# Fitting a nanobody to a helical surface of a MATH domain-containing protein

A surface that mixes oily and charged side chains poses two problems for a binder: the nonpolar groups must be covered, and the polar ones must keep either water or a bonding partner. The site studied here, on a MATH domain-containing protein from Caenorhabditis remanei, was of this kind. Its helices presented methionines and aromatic rings alongside glutamates, glutamines and basic residues.

Target sequence: MINDEYLESIAVVSMMLLDPEGFRRKMETDEEFRKKQMAWYEKQKAVYAEEERLEKEMKKKCNLKEKVEELDPKALEMAEKKKERNKRSRENKKKKKLIQKEAEAVKKMDSDANRSDEIRNIND

Starting nanobody: EVQLVESGGGLVEAGGSLRLSCVASGLYFPFYNMAWFRQVPGQEREFVSHIRSLTGSTYYADSVKGRFTISRDNAKNAMYLQMNELKPDDTAVYYCAAHLLIMRSPTDPGGYAFWGQGTQVTVSS

The predicted pose of the binder on its target:
């Protein structure tokens, strides 16, 4: 639920990269699919238009025109790093829950560490 | 199959003009950012110009600013490069390239997922 827009963006980008012809064909032949992807597209358009507006305001404020142009590639890189960090954070939360479950299982086995001939994967 | 097909290259005298075209097939063109790169044998591909899908914003390498104009026509699945005031240093193979909406690295060729086979532009002195 958190970052649903981010997950949707990954899904769209993945289809466009891995199966561009299939994506194009569904856009052309499947009205429900097309409506969904166009809604996503319009959301991205609004986001980028707002980012461009903010960049213009920063240029007016501090004569950052040259630095803003240098930051455009960095802004994309930072957005990709932010998405990667969010993905990593969710994965870390899942890992922490799994580790806690394993630690609780080991704790219930008490001091049987010498019989730890198996570390059970608590993959329910 | 995704294809990006460049055309419009050729031999031209210094100071002349050429218009390159790139026609895309196999992809949903309106969702892709598009760019032109160029390459001289023995050198890395050099960024020339970029046009964003979402905003239509354009960006140019300093060496071509004021002389080259990029445009796109989504109804025709096409991108164009109008090249004016051509110089011998503009001689190169020109490549059409496409990259994904959220992966914007306009000057880095490594950020582009799809490439054409190129069209030769030769500017004689």
């Amino acid at each position: 639920m958190i970052n649903d827009e981010y997950l949707e963006s990954i899904a769209v980008v993945s289809m466009m990269l891995l199966d561009p012809e299939g994506f194009r064909r569904k856009m052309e032949t499947d009205e429900e699919f097309r409506k969904k992807q166009m809604a996503w597209y319009e959301k991205q358009k609004a986001v980028y238009a707002e980012e461009e507006r903010l960049e213009k305001e920063m240029k007016k404020k501090c004569n950052l025109k040259e630095k803003v142009e240098e930051l455009d590639p960095k802004a994309l890189e930072m957005a990709e790093k932010k998405k990667e960090r969010n993905k990593r954070s969710r994965e870390n939360k899942k890992k922490k829950k799994l580790i806690q479950k394993e630690a609780e299982a080991v704790k219930k086995m008490d001091s049987d560490a010498n019989r730890s001939d198996e570390i059970r994967n608590i993959n329910d | 199959e995704v294809q990006l097909v460049e055309s419009g290259g050729g031999l031209v005298e210094a100071g002349g003009s050429l218009r390159l075209s790139c026609v895309a097939s196999g992809l949903y063109f309106p969702f892709y950012n598009m760019a032109w790169f160029r390459q001289v044998p023995g050198q890395e591909r050099e960024f020339v110009s970029h046009i964003r899908s979402l905003t239509g914003s354009t960006y140019y390498a300093d060496s071509v600013k004021g002389r080259f104009t990029i445009s796109r026509d989504n109804a025709k699945n096409a991108m164009y490069l109008q090249m004016n005031e051509l110089k011998p240093d503009d001689t190169a193979v020109y490549y059409c390239a496409a990259h994904l909406l959220i992966m914007r690295s306009p000057t880095d060729p490594g950020g582009y997922a799809f490439w054409g086979q190129g069209t030769q532009v030769t500017v004689s002195s």

Nothing was measured in the laboratory; all structures and effects on binding were computed predictions. Residues are numbered sequentially along each chain, without an antibody numbering scheme.

In the starting model, the binder's first binding loop, CDR1, lay against target residues including M16, F23 and M27. CDR2 met the target between Y41 and E52, and CDR3 reached target V13, L17 and W40, among others. Each variant was made from the best design so far, called the parent.

## 1. G26→M/F31→I

Variant G26→M/F31→I was predicted to lower affinity sharply and was discarded. In CDR1, binder F31 had nestled among target M16, F23, M27, Q37, M38, W40 and Y41. The smaller isoleucine reached only M27, M38 and Y41. Binder M26 lost the backbone hydrogen bond that glycine had made with target E21, and the nanobody adopted a different pose. Either mutation could have been responsible.

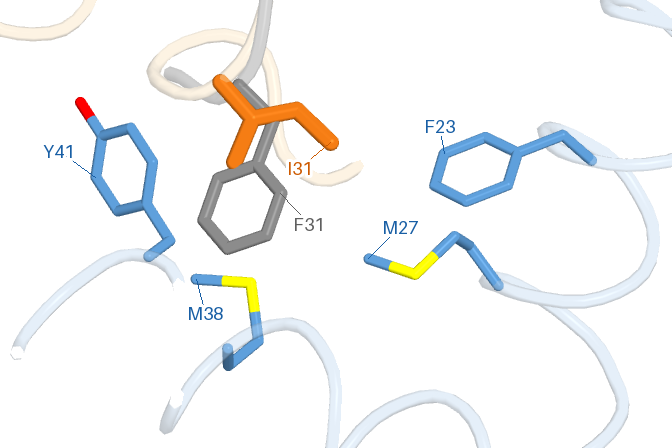
Binder F31→I is shown with the old binder laid onto the new pose, the old side chain gray, the new one orange, and target F23, M27, M38 and Y41 blue. Only one of the repeated predictions is pictured each time, with dashes for its possible hydrogen bonds; only those that persist from model to model count as bonds in the text.

## 2. L100→T/G111→A

Here L100→T/G111→A raised predicted binding, and the variant became the parent. In CDR3, binder L100 had touched target M16 and L17; threonine kept both and added V13 as the pose shifted. Binder position 111 had no stable target contact before or after. The shorter, branched threonine may have fitted this helix better, but its contribution was not separated from that of the alanine.

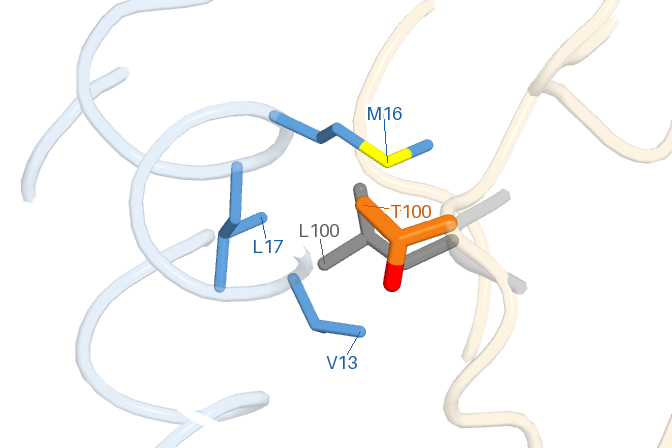
Binder L100→T is shown beside target V13, M16 and L17, with the old binder laid onto the new pose.

## 3. S105→N

The calculation placed S105→N level with the parent, and the mutation was not kept. Neither serine nor asparagine at this CDR3 position engaged the target consistently, so there was apparently little to gain or lose.

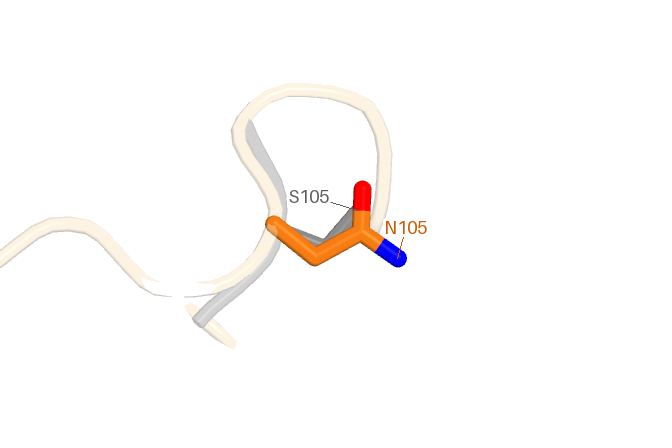
Binder S105→N is shown with the old binder laid onto the new pose and no target residue near enough to draw.

## 4. H99→Y/G110→N

Compared with the parent, H99→Y/G110→N was equivalent in modelled binding. Both CDR3 positions lacked lasting target contacts before and after mutation. The larger side chains seemed to be tolerated, and the parent stayed unchanged.

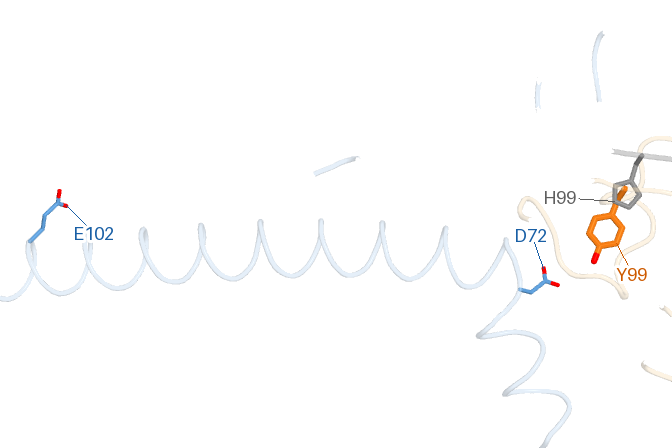
Binder H99→Y is shown with target D72 and E102.

## 5. S53→N/Y112→F

For S53→N/Y112→F, expected binding was on par with that of the parent, which was retained. In CDR2, binder S53 had hydrogen-bonded to target Y41 through both backbone and side chain, whereas asparagine kept only the backbone bond. Binder position 112 made no steady contact with either ring in place. The serine's side-chain bond therefore appeared dispensable.

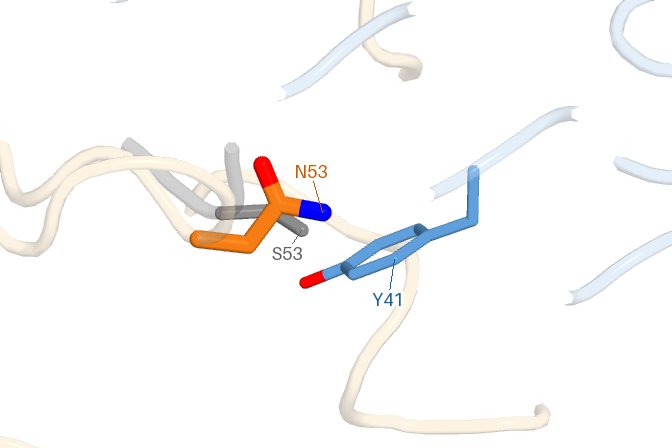
Binder S53→N is shown beside target Y41.

## 6. I102→T

Variant I102→T was predicted to preserve affinity and was not carried forward. Both residues at this CDR3 position rested against target V13. Threonine shares isoleucine's branch at the beta carbon, which may have sufficed to maintain the contact.

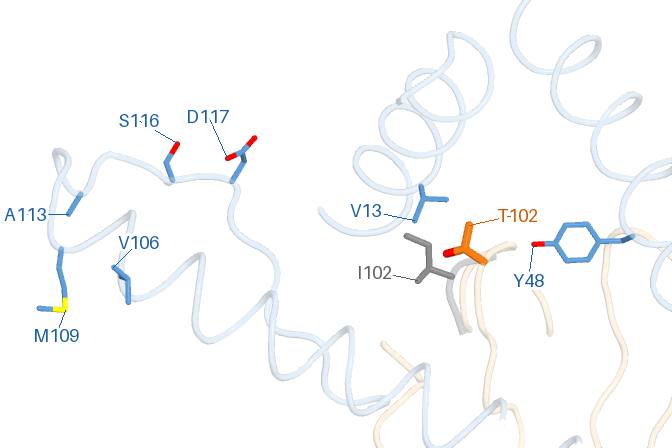
Binder I102→T is shown with target residues including V13 and Y48.

## 7. F31→L/S57→I

Here F31→L/S57→I greatly lowered computed binding and was rejected. Binder L31 retained target F23, M38 and Y41 but lost M16, M27, Q37 and W40, suggesting that hydrophobicity could not replace the breadth of a ring. Binder I57 put a nonpolar group against target E52, where serine had offered a hydrogen bond. Binder S53 also lost its bonds to target Y41, so the damage could not be assigned to one position.

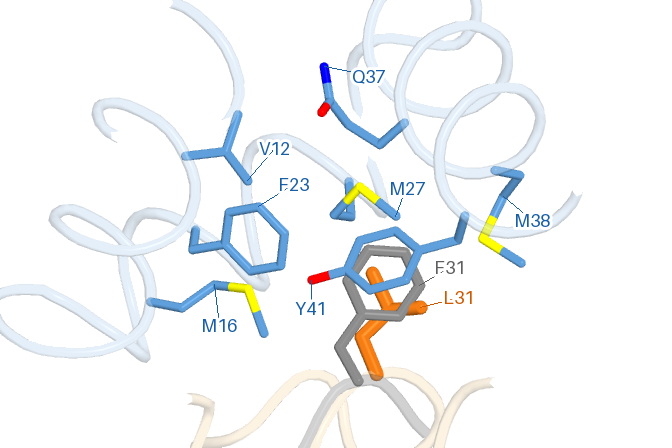
Binder F31→L is shown among target residues including M16, F23, M27, Q37, M38 and Y41.

## 8. F31→V/R52→M

Against the parent, F31→V/R52→M was modelled as much weaker and was dropped. Binder V31 reached only target M16, F23 and Y41. In CDR2, binder M52 leaned on target Y48 but, being uncharged, could not reproduce arginine's salt bridge to target E52. Binder T55 lost its hold on that glutamate too. Both nonpolar packing and charge pairing had deteriorated, and either may have mattered.

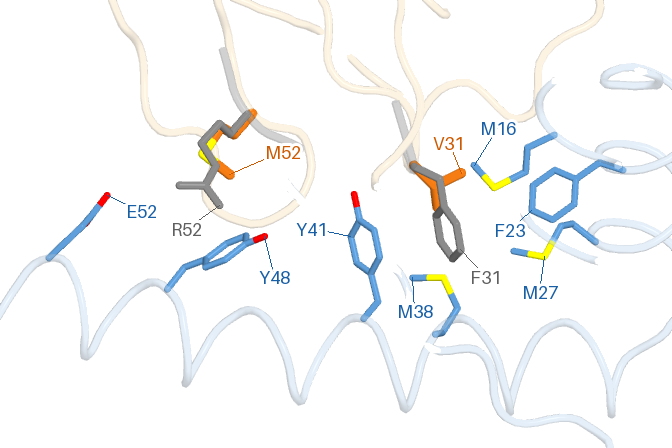
Binder F31→V/R52→M is shown with target M16, F23, M27, M38, Y41, Y48 and E52.

## 9. Y59→L/L101→K

The prediction put Y59→L/L101→K far below the parent, and neither mutation was kept. Binder Y59 had only grazed target E52, and leucine made no stable contact. Binder K101 still lay against target W40, but binder F31 lost contact with target M16 and W40. Placing a charge on this largely nonpolar patch may have been costly, although an effect of Y59→L could not be excluded.

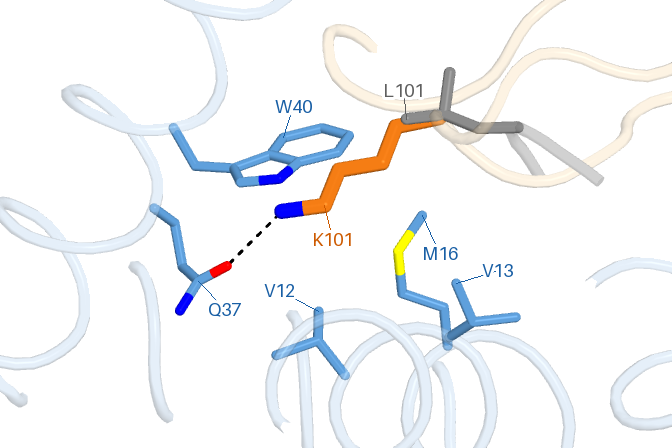
Binder L101→K is shown with target V12, V13, M16, Q37 and W40.

## 10. F31→R/L54→T

For F31→R/L54→T, predicted binding was far weaker than that of the parent, which stood. Binder R31 gained a hydrogen bond to target Q37 but lost M27 and M38, whose flexible, sulfur-containing side chains are well suited to an aromatic partner. Binder T54 kept target K45 and Y48 but gave up leucine's contacts with Y41 and Q44. The new bond apparently could not repay the combined loss of packing.

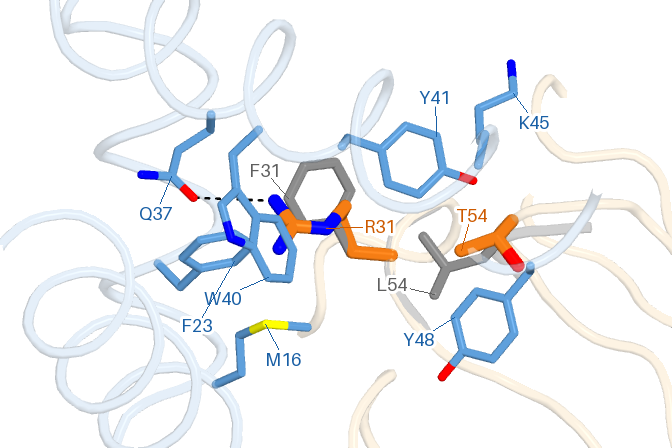
Binder F31→R/L54→T is shown with target M16, F23, Q37, W40, Y41, K45 and Y48.

## 11. G26→P/L54→H

Variant G26→P/L54→H was computed to lower affinity and was set aside. Binder P26 touched target E21 without glycine's backbone hydrogen bond, plausibly because proline lacks an amide hydrogen and restricts the backbone. Binder H54 lost target Q44, while neighbouring T55 lost its contact with target Y48 and its bond to E52. Binder L101 picked up target Q44, but this evidently did not compensate.

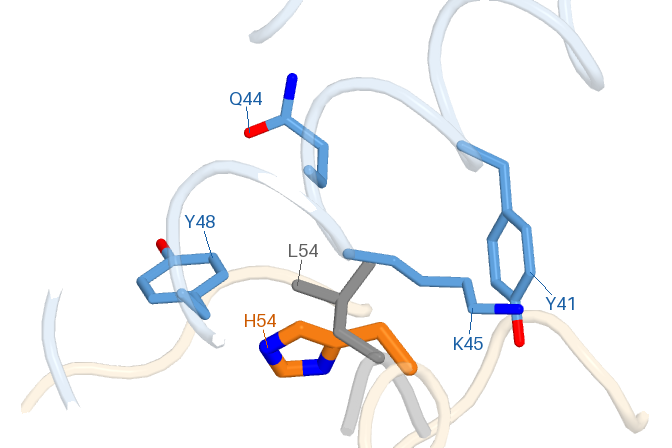
Binder L54→H is shown with target Y41, Q44, K45 and Y48.

## 12. Y28→H/P30→F

Here Y28→H/P30→F reduced modelled binding severely, so the parent remained. Binder H28 met the same target residues as tyrosine had: F23, R24 and M27. Binder F30 pressed against target M38 and Y41 but lost the backbone hydrogen bond that P30 had made to Y41. These changes did not readily explain so large a decline; removing the proline may have disturbed the shape of CDR1.

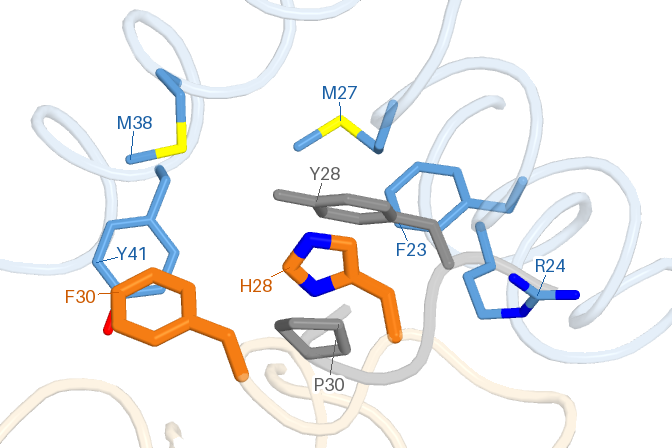
Binder Y28→H/P30→F is shown with target F23, R24, M27, M38 and Y41.

## 13. Y32→R

The calculation ranked Y32→R below the parent, and it was discarded. Arginine in CDR1 preserved both the packing against target M16 and the hydrogen bond to its backbone, but binder T100 lost contact with that methionine. A neutral ring probably suited this nonpolar neighbourhood better than a flexible, charged chain.

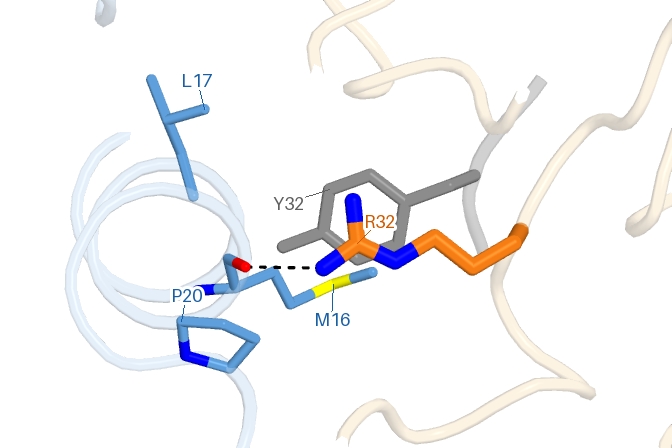
Binder Y32→R is shown beside target M16, L17 and P20.

## 14. H99→Q

Relative to the parent, H99→Q was predicted to bind more strongly, and it became the new parent. Neither histidine nor glutamine held a steady target contact, so the effect was probably indirect. As the pose shifted, binder L101 gained contact with target Q44, binder I102 with target W40, and binder R104 with target Y48. Glutamine may have let CDR3 settle more closely against this helix. Hydrogen bonds from the binder's V2 backbone to target E21 and from its S53 side chain to target Y41 disappeared, suggesting that neither was essential.

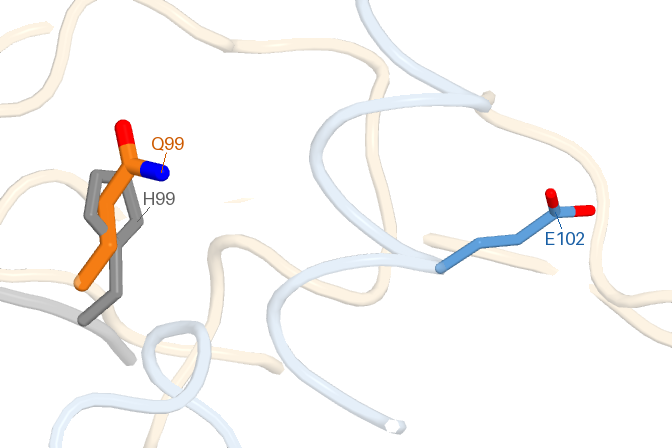
Binder H99→Q is shown with target E102.

## 15. L101→N

For L101→N, expected binding was weaker than that of the parent, and leucine was retained. Binder L101 had spanned target W40, Y41 and Q44, whereas asparagine reached only W40. New contacts from binder L27 to target P20 and from binder F114 to target L17 did not make up the difference. This single mutation suggested that the target's adjacent aromatic rings favored a nonpolar partner.

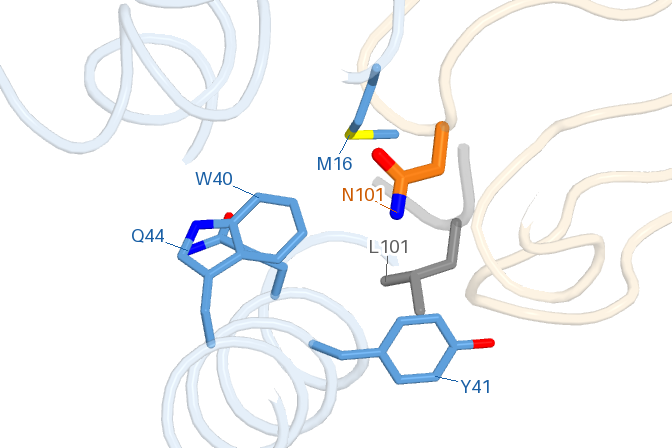
Binder L101→N is shown with target M16, W40, Y41 and Q44.

## 16. S105→N

Variant S105→N, now made in the parent carrying Q99, was predicted to leave affinity about the same and was not adopted. As before, neither side chain made a lasting contact with the target.

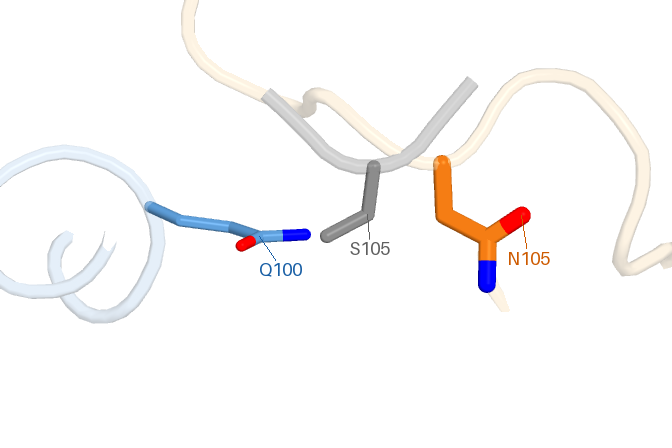
Binder S105→N is shown with target Q100.

## The resulting design and its lessons

The best design was variant 14, which carried H99→Q/L100→T/G111→A, all in CDR3. It was predicted to bind far better than the starting nanobody, and its interface was modelled with confidence.

Final sequence: EVQLVESGGGLVEAGGSLRLSCVASGLYFPFYNMAWFRQVPGQEREFVSHIRSLTGSTYYADSVKGRFTISRDNAKNAMYLQMNELKPDDTAVYYCAAQTLIMRSPTDPGAYAFWGQGTQVTVSS

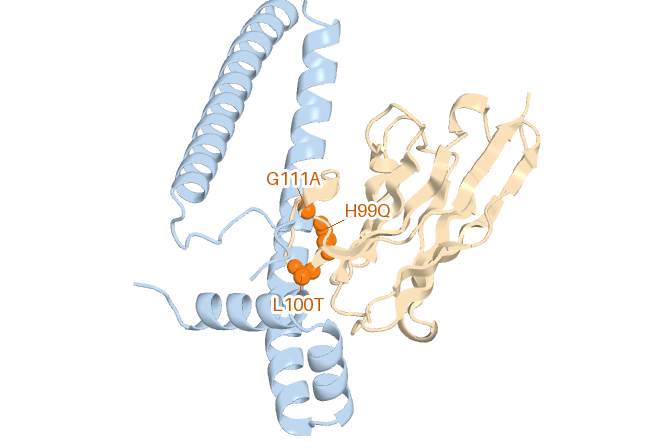
The whole final complex is shown with the target pale blue, the binder pale orange, and the side chains that differ from the start as orange spheres.

The predictions favored an aromatic CDR1, with binder F31 among the target's methionines and rings, Y32 against target M16, and Y28 beside target F23. Every variant replacing F31 fared far worse, although each carried a second mutation. Paired mutations likewise gave qualified support for keeping binder G26 and P30 for their backbone bonds, L54 for nonpolar packing, and R52 and S57 as polar partners for target E52.

In CDR3, the predictions favored glutamine at binder position 99, a compact threonine at 100 (tested only together with A111), and a hydrophobic leucine at 101 against target W40 and Y41. Binder positions 53, 102, 105, 110 and 112 tolerated the mutations tried without benefit. The changes to avoid, on this computed evidence, were removing the ring at binder position 31, placing charged or polar side chains at 32 or 101 in place of tyrosine and leucine, and depriving target E52 of its partners.